# Reshaping an antibody interface against the BIG2 domain of YjdB

The target is the BIG2 domain of YjdB, an uncharacterized Bacillus subtilis protein: VKNISISPTHVIKIQDYNLPLKVGETYSVKNNSATRYWTDNQKVAEVDQNGLVTAKSKGKATITLFKGTAVFGKVYVTV

The starting binder is an antibody Fv: VH: QITLKESGPTLVKPTQTLTLTCTFSGFSLSTAGIGVSWIRQPPGKALEWLALIEFDDDKYNNPSLKSRLTVTKDTSKNQVVLTMTNMDPVDTATYYCARLNQRLTFDYWGQGTLVTVSS VL: DIQMTQSPSSLSTSVGDRVTITCRASQGIYPFLAWYQQKPGKAPKLLIYERSKLQSGVASRFSGSGSGTDFTFTISSLQPEDVATYFCQQLGPNTLTFGQGTKLEIK

A model of the two together, with the target as the first chain:
Amino acid sequence: VKNISISPTHVIKIQDYNLPLKVGETYSVKNNSATRYWTDNQKVAEVDQNGLVTAKSKGKATITLFKGTAVFGKVYVTV
Amino acid sequence: QITLKESGPTLVKPTQTLTLTCTFSGFSLSTAGIGVSWIRQPPGKALEWLALIEFDDDKYNNPSLKSRLTVTKDTSKNQVVLTMTNMDPVDTATYYCARLNQRLTFDYWGQGTLVTVSS
Amino acid sequence: DIQMTQSPSSLSTSVGDRVTITCRASQGIYPFLAWYQQKPGKAPKLLIYERSKLQSGVASRFSGSGSGTDFTFTISSLQPEDVATYFCQQLGPNTLTFGQGTKLEIK
């Protein structure tokens, strides 16, 4: 099986950052270059298709921003 | 209901250019996080990703084939077009178009179209 | 490059048996592994996404698990309609790959 790498041109990667939130608080991680947003822990923090993060419960979650299939940046949420 | 369907020639001669059209319904390629991809499968062999066009018109080609591939879209017609130059018998395969969703997964596929490359 | 090794390449077993298919990546990946079923003459059908999440409308006998570089697809009790080729697909940093497939037959 042949591995295939996908690398977009002109991608401007953001610096990762920490985001403390209180339960029920929202915060936009939207970036106009990002195409998709993903959370590794939707119980703690959800993220929608437009980059809006909603803090749900105490804990930690990492929001990953994508450009195509490439990681564009990460946001480390603590609730 | 989401559907995709591939159309184009089923037989091409070596050196010719293949043009395939993916016509889809039930979603828009202007929706954030949505893309359409071309994937082929030679008879009895593994799937090979060819190209991806995203909602924001970003385009990605399989690097081993990139000089041969062009992908474009017409969002108003719900169509994506693949052009592949200099066809060879080894390119004989079933060609699929598939939707790449916001979860980075191919959740809907067309039925596929077999393209045979021979003299 | 991330290499995907799917095993076994083929499998013949009996109705009712537990079936296990694995995918191994040559290096760590995101948990974006998906499993597809492809019946002869048909397009692939998504069964499992994000390692272990069952796609809507898919029978509960199908499941997925794993982490890091090792991922497992399981059919808890094989049914006649499960004759197909199964393959994994993953997205890692800057990569998109399909496994080579496991052809599943009965008997």

Numbering runs sequentially along each chain rather than following an antibody scheme. The structures, and every verdict on whether binding rises, falls or holds, come from computation rather than measurement.

The site combines charged and aromatic surfaces. Target Arg36 and Lys67, both on strands, form salt bridges with CDR-H2: Arg36 with heavy-chain Glu54, and Lys67 with heavy-chain Asp56 and Asp58. CDR-L1 covers the target's strand residues Trp38 and Phe66, while CDR-L3 meets a target loop at Thr69. The starting antibody serves as the first lead.

## Variant 1

With heavy-chain Phe55→Thr + Tyr60→Val and light-chain Gly92→Gln, computed binding goes down, so the lead is unchanged. In the lead, the CDR-H2 rings at positions 55 and 60 rest against target Thr35 and Ile6 respectively, and the glycine grazes target Thr69. The variant has no reliable modelled pose. Smaller side chains may give up useful packing, but crowding by the new glutamine is also possible.

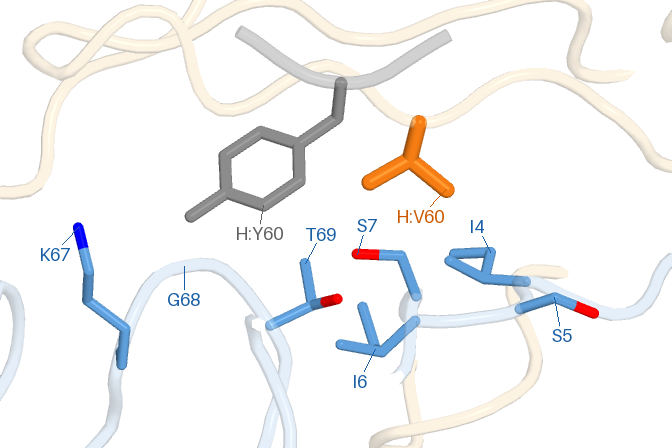
Heavy-chain Tyr60→Val, with the old side chain gray, the new one orange, and target residues including Ile6, Lys67 and Gly68 blue. The close-ups each come from a single predicted structure, whose polar contacts are dashed; a bond that most other predictions lack is treated as absent in the text.

## Variant 2

Light-chain Tyr30→Glu is expected to help, and this variant becomes the current lead. The CDR-L1 tyrosine lies against target Phe66 and Val71, whereas the glutamate finds no consistent partner. Elsewhere, light-chain Glu50 gains packing against target Trp38. The direct contacts do not explain the benefit well, though a negative charge may suit the neighbourhood of target Lys74.

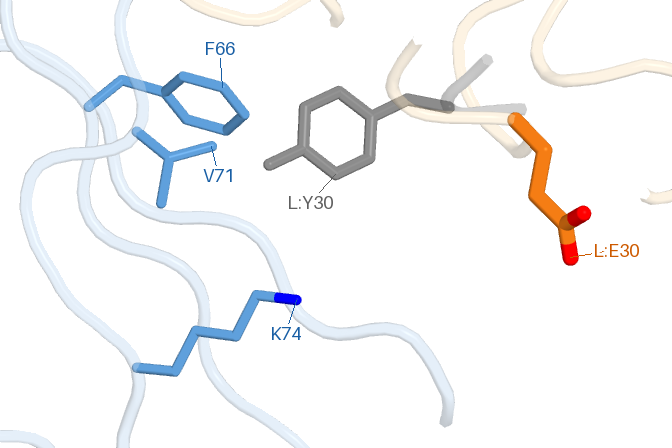
Light-chain Tyr30→Glu beside target Phe66, Val71 and Lys74.

## Variant 3

Heavy-chain Phe55→Tyr + Leu104→Phe and light-chain Phe32→Leu leave computed binding about level, and the variant is set aside. Each position keeps its target partners: Thr35 for the new tyrosine, Arg36 and Phe66 for the phenylalanine, and Trp38 and Phe66 for the leucine. The phenylalanine also reaches target Thr69. As the pose shifts, heavy-chain Tyr60 gains a hydrogen bond to the target's Gly68 backbone, while light-chain Glu50 leaves Trp38. Gains and losses may cancel.

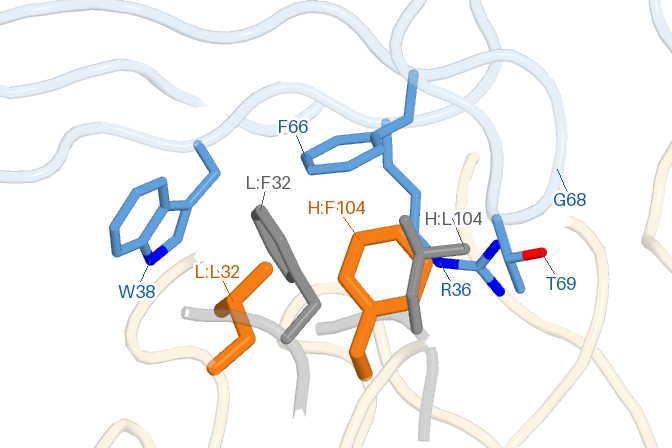
Heavy-chain Leu104→Phe and light-chain Phe32→Leu with target Arg36, Trp38, Phe66 and Thr69.

## Variant 4

Heavy-chain Thr105→Ser and light-chain Phe32→Leu + Leu91→Pro send computed binding sharply up, and all are carried forward. In CDR-L3, position 91 goes from packing against target Thr69 to hydrogen bonding with it through the backbone. Light-chain Leu32 still covers target Trp38 and Phe66, and heavy-chain position 105 has no lasting contact before or after.

The antibody also resettles, bringing heavy-chain Leu104 against target Thr69 and adding hydrogen bonds from heavy-chain Gln102 to target Gln49 and light-chain Lys53 to target Gln42. Proline restricts backbone motion and may hold the loop in a useful shape, but its effect is not isolated.

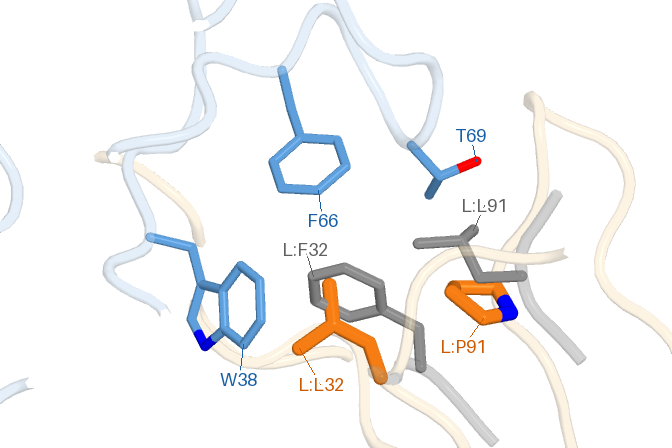
Light-chain Phe32→Leu + Leu91→Pro with target Trp38, Phe66 and Thr69.

## Variant 5

Heavy-chain Asp56→Asn + Gln102→Tyr and light-chain Leu96→Ile are expected to make little difference, so the lead stands. The neutral asparagine gives up the salt bridge to target Lys67, and the tyrosine replaces a hydrogen bond to target Gln49 with packing. The isoleucine settles against target Thr69, which leucine only brushes. Closer packing may offset the lost polar contacts.

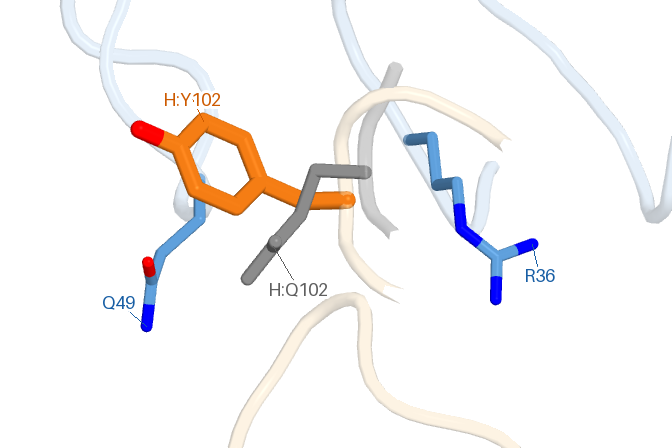
Heavy-chain Gln102→Tyr near target Arg36 and Gln49.

## Variant 6

With heavy-chain Phe55→Tyr + Asp56→Asn + Leu104→Phe, computed binding goes up slightly, giving a new lead. Tyr55 keeps a ring against target Thr35, and Asn56 again loses the bridge to target Lys67. In CDR-H3, Phe104 retains the leucine's contacts with target Arg36, Phe66 and Thr69 and extends to Gly68. The backbone of light-chain Gly92 also gains a hydrogen bond to Thr69.

The broader side chain at 104 may fill this space better. Together with variant 5, the result suggests that the salt bridge from position 56 is dispensable.

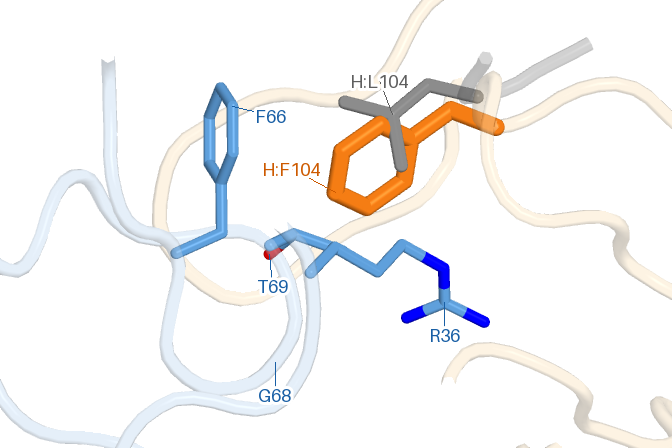
Heavy-chain Leu104→Phe among target Arg36, Phe66, Gly68 and Thr69.

## Variant 7

Heavy-chain Thr31→Glu leaves computed binding essentially unchanged and is not kept. Neither side chain at this CDR-H1 position engages the target consistently. Some contacts rearrange elsewhere, but the added charge has no partner and appears to contribute little.

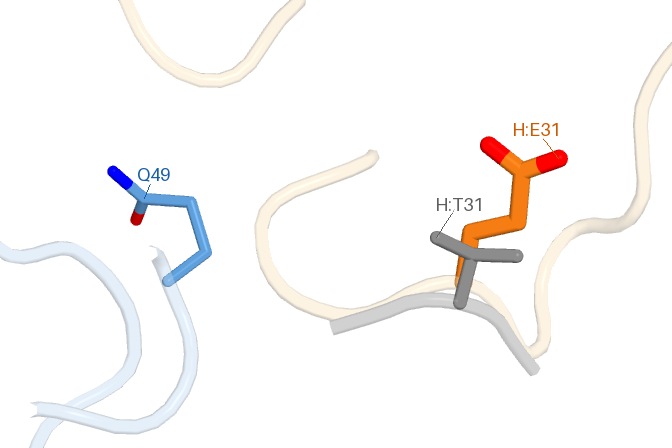
Heavy-chain Thr31→Glu with target Gln49.

## Variant 8

Heavy-chain Tyr60→Trp is expected to hurt, so tyrosine stays. The tyrosine rests on target Gly68 and hydrogen bonds to its backbone. Tryptophan spreads across target Ile4, Ser5, Val11, Lys67 and Gly68 but loses that bond, and light-chain Asn94 loses its backbone hydrogen bond to target Thr69. A wider footprint apparently cannot replace well-placed polar contacts with this loop.

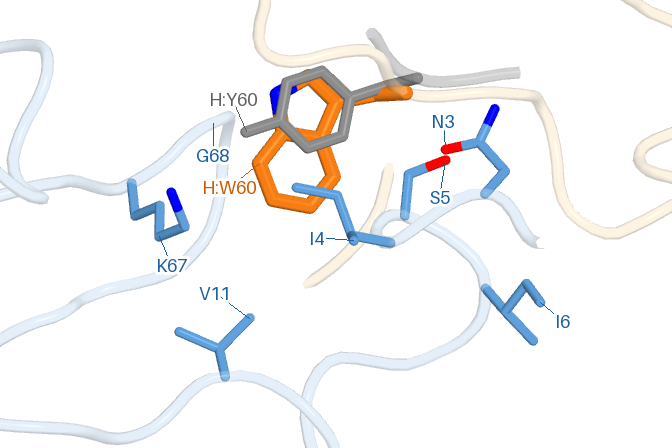
Heavy-chain Tyr60→Trp with target Ile4, Ser5, Val11, Lys67 and Gly68.

## Variant 9

Heavy-chain Gln102→Tyr and light-chain Pro31→Asn + Leu96→Ile nudge computed binding up slightly, and the variant becomes the current lead. The tyrosine lies against target Gln49, which the glutamine only skims in the preceding lead. The light-chain positions keep their target partners, Trp38 for 31 and Thr69 for 96. In addition, the heavy-chain Ala32 backbone hydrogen bonds to Gln49, and light-chain Glu30 meets Trp38.

Gln102→Tyr and Leu96→Ile also appear in the neutral variant 5, so any benefit from them may be small or depend on their surroundings.

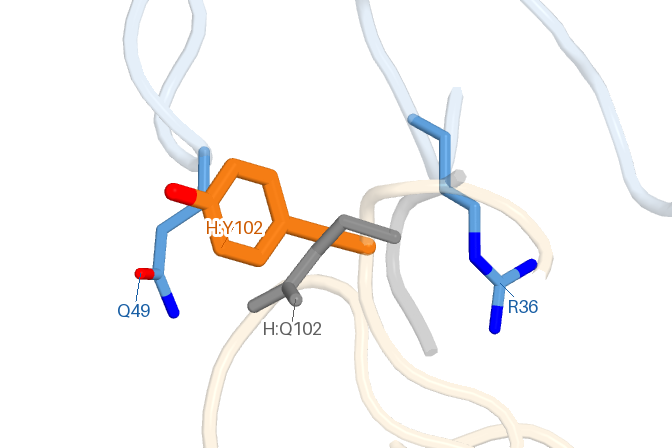
Heavy-chain Gln102→Tyr beside target Arg36 and Gln49.

## Variant 10

After heavy-chain Glu54→Tyr + Leu100→Met and light-chain Thr95→Arg, computed binding drops steeply, and the variant is discarded. In the lead, Glu54 pairs with the charge of target Arg36 while Leu100 packs against that same residue, and the Thr95 backbone hydrogen bonds to target Thr69. The variant cannot be placed with confidence. Removing an acid and adding a base plausibly works against this positively charged site.

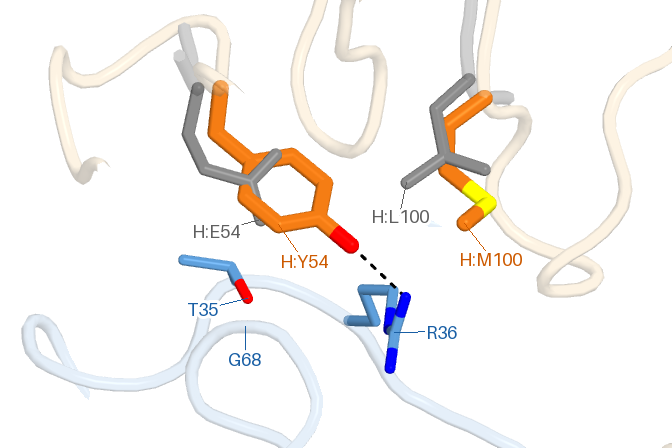
Heavy-chain Glu54→Tyr + Leu100→Met with target Thr35, Arg36 and Gly68.

## Variant 11

Heavy-chain Asn56→Asp + Tyr60→Arg + Leu100→Gly is expected to hurt badly, and the lead holds. No dependable pose emerges. Aspartate replaces an asparagine that only grazes target Asn32 and Thr35, and earlier leads tolerate it. The likelier causes are losing the tyrosine's hold on target Gly68 and deleting the side chain that rests against target Arg36.

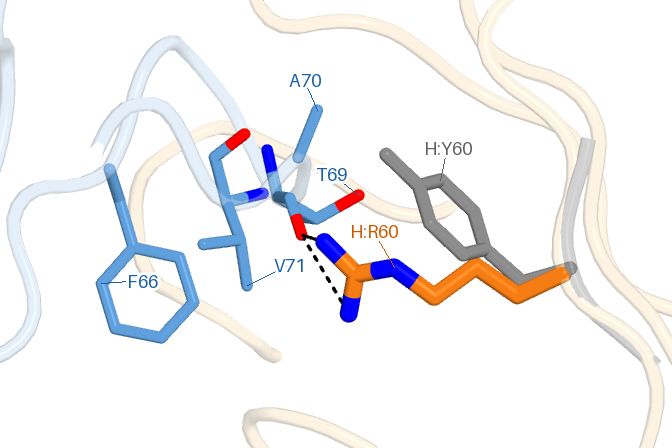
Heavy-chain Tyr60→Arg, with the old binder laid onto the new pose, near target Phe66, Thr69, Ala70 and Val71.

## Variant 12

Heavy-chain Tyr55→Leu and light-chain Glu30→Gln + Thr95→Gln take computed binding far down and are dropped. In the current lead, Glu30 lies against target Trp38 and Phe66 and forms a salt bridge with target Lys74. Glutamine has a similar shape but no charge. The variant also removes the ring on target Thr35 and alters a residue whose backbone bonds to target Thr69. Its pose is too uncertain to show which contacts survive.

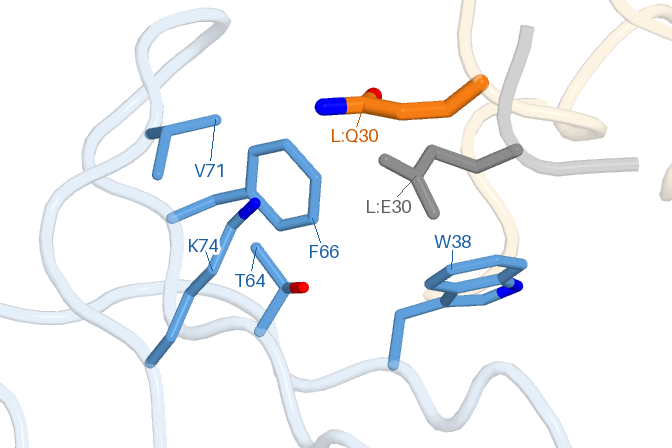
Light-chain Glu30→Gln with target Trp38, Phe66 and Lys74.

## Variant 13

For heavy-chain Asp58→Trp + Phe104→Arg and light-chain Lys53→Thr, the predicted loss of binding is large, so the lead remains. The original residues supply the salt bridge to target Lys67, the packing between target Arg36 and Phe66, and the hydrogen bond to target Gln42, respectively. An arginine beside Arg36 could add repulsion to the loss of these contacts, though there is no trustworthy pose to confirm it.

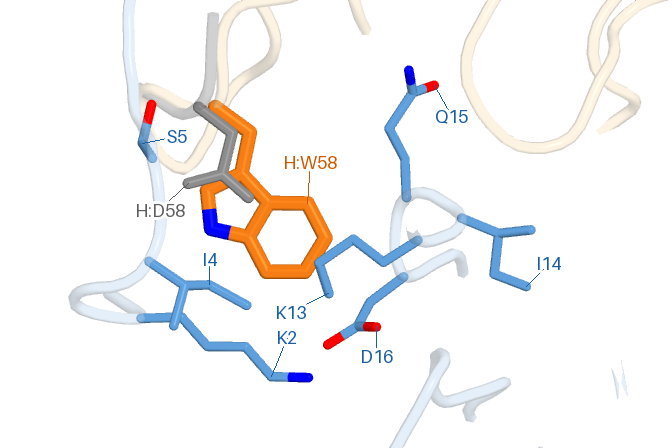
Heavy-chain Asp58→Trp, with the old binder laid onto the new pose, near target Lys2, Ile4, Lys13 and Gln15.

## Variant 14

Heavy-chain Glu54→His + Asp58→Tyr and light-chain Leu32→Val are expected to hurt greatly and are not adopted. The acids that pair with target Arg36 and Lys67 are both gone, and valine has less reach than leucine toward target Trp38 and Phe66. The modelled placement is again unreliable. Lost charge pairing is a reasonable explanation, consistent with variants 10 and 13.

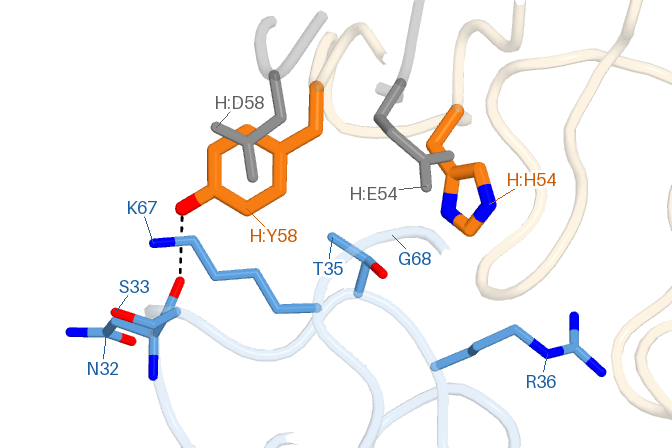
Heavy-chain Glu54→His + Asp58→Tyr with target Thr35, Arg36 and Lys67.

## Variant 15

With heavy-chain Thr31→Arg + Asn101→Asp and light-chain Pro91→Thr, computed binding goes down, leaving the lead in place. The mutated residues' contacts do not explain it: position 31 still skims target Gln49, 101 keeps its backbone hydrogen bond to target Arg36, and 91 still rests on target Thr69. Heavy-chain Ala32 does lose its backbone bond to Gln49, and removing proline may loosen CDR-L3.

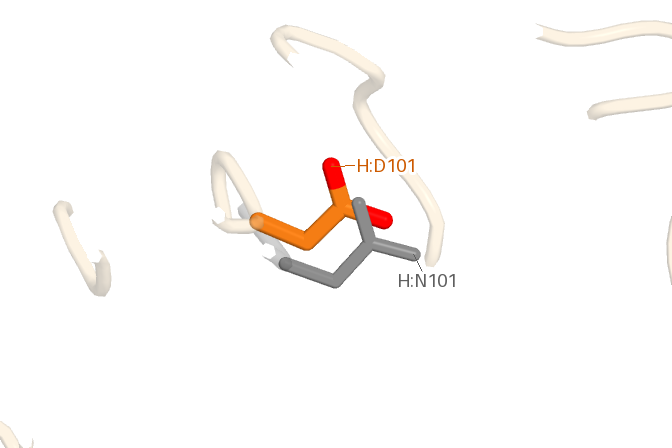
Heavy-chain Asn101→Asp, with no target residue close enough to be drawn.

## Variant 16

Heavy-chain Ala32→Ser + Tyr55→Thr and light-chain Glu30→Leu lower computed binding greatly, and the variant is rejected. Serine keeps the backbone bond to target Gln49 and adds a hydrogen bond to the target's Thr35 backbone, but threonine loses the tyrosine's packing on Thr35. Leucine covers target Trp38 and Phe66 yet cannot pair with Lys74. Target Thr69 also loses contacts with heavy-chain Phe104 and light-chain Pro91 and Gly92, so the cost may extend beyond the mutated sites.

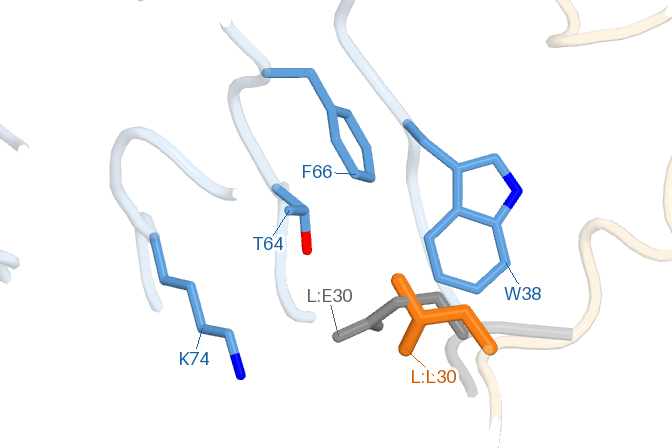
Light-chain Glu30→Leu beside target Trp38, Thr64, Phe66 and Lys74.

## Variant 17

Heavy-chain Tyr60→Arg and light-chain Glu30→Phe + Asn94→Asp are expected to hurt severely, and the lead is retained. Arginine gives up the contacts with target Gly68 and merely brushes Thr69. Phenylalanine covers target Trp38, Phe66 and Val71 but forfeits the Lys74 salt bridge. The aspartate preserves its backbone bond to target Thr69, although the same Thr69 contacts disappear as in variant 16. Added hydrophobic contact seems unable to repay these losses.

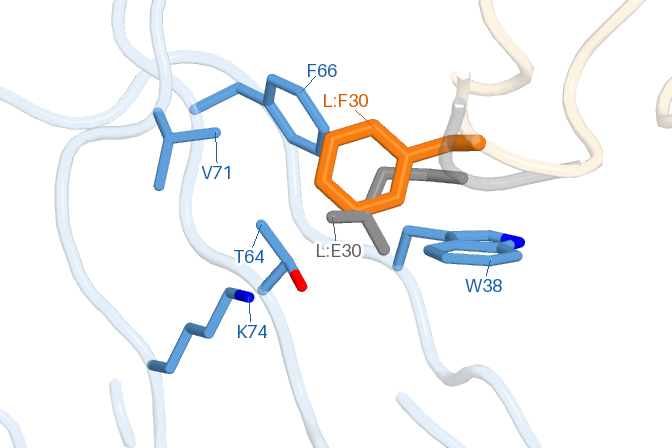
Light-chain Glu30→Phe with target Trp38, Phe66, Val71 and Lys74.

## The final design and what the target favors

Variant 9 is the best overall, with a confidently modelled interface and computed binding far above the start: VH: QITLKESGPTLVKPTQTLTLTCTFSGFSLSTAGIGVSWIRQPPGKALEWLALIEYNDDKYNNPSLKSRLTVTKDTSKNQVVLTMTNMDPVDTATYYCARLNYRFSFDYWGQGTLVTVSS VL: DIQMTQSPSSLSTSVGDRVTITCRASQGIENLLAWYQQKPGKAPKLLIYERSKLQSGVASRFSGSGSGTDFTFTISSLQPEDVATYFCQQPGPNTITFGQGTKLEIK

It carries heavy-chain Phe55→Tyr + Asp56→Asn + Gln102→Tyr + Leu104→Phe + Thr105→Ser and light-chain Tyr30→Glu + Pro31→Asn + Phe32→Leu + Leu91→Pro + Leu96→Ile.

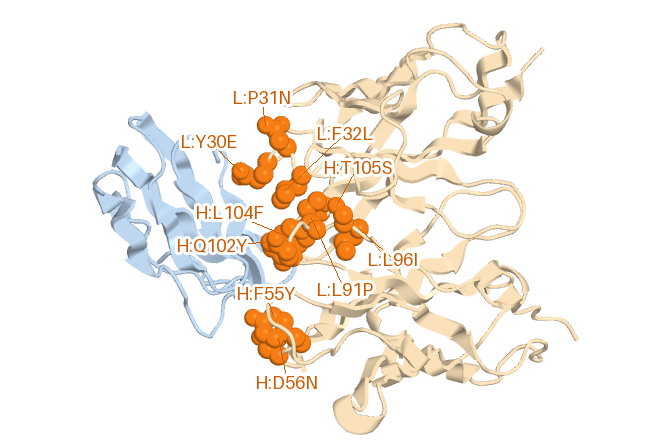
The final complex, with the target pale blue, the binder pale orange and side chains that differ from the start shown as orange spheres.

The predictions favor acids facing the target's basic residues: heavy-chain Glu54 at Arg36, heavy-chain Asp58 at Lys67 and light-chain Glu30 at Lys74. Around them, they favor hydrophobic or aromatic cover, with heavy-chain Leu100 and Phe104 against target Arg36, light-chain Leu32 over target Trp38 and Phe66, and a ring at heavy-chain 55 on target Thr35. The target's Gly68–Thr69 loop appears to want precise hydrogen bonding, supplied by heavy-chain Tyr60 and the backbone of a CDR-L3 containing Pro91.

The predictions argue against removing those acids, trading the ring at heavy-chain 55 for a smaller side chain, replacing heavy-chain Tyr60, or bringing arginine into this already basic site. Support is most direct for light-chain Glu30 and heavy-chain Tyr60, whose positions are tested by single mutations. The other preferences are inferred from modelled contacts and from mutations made together.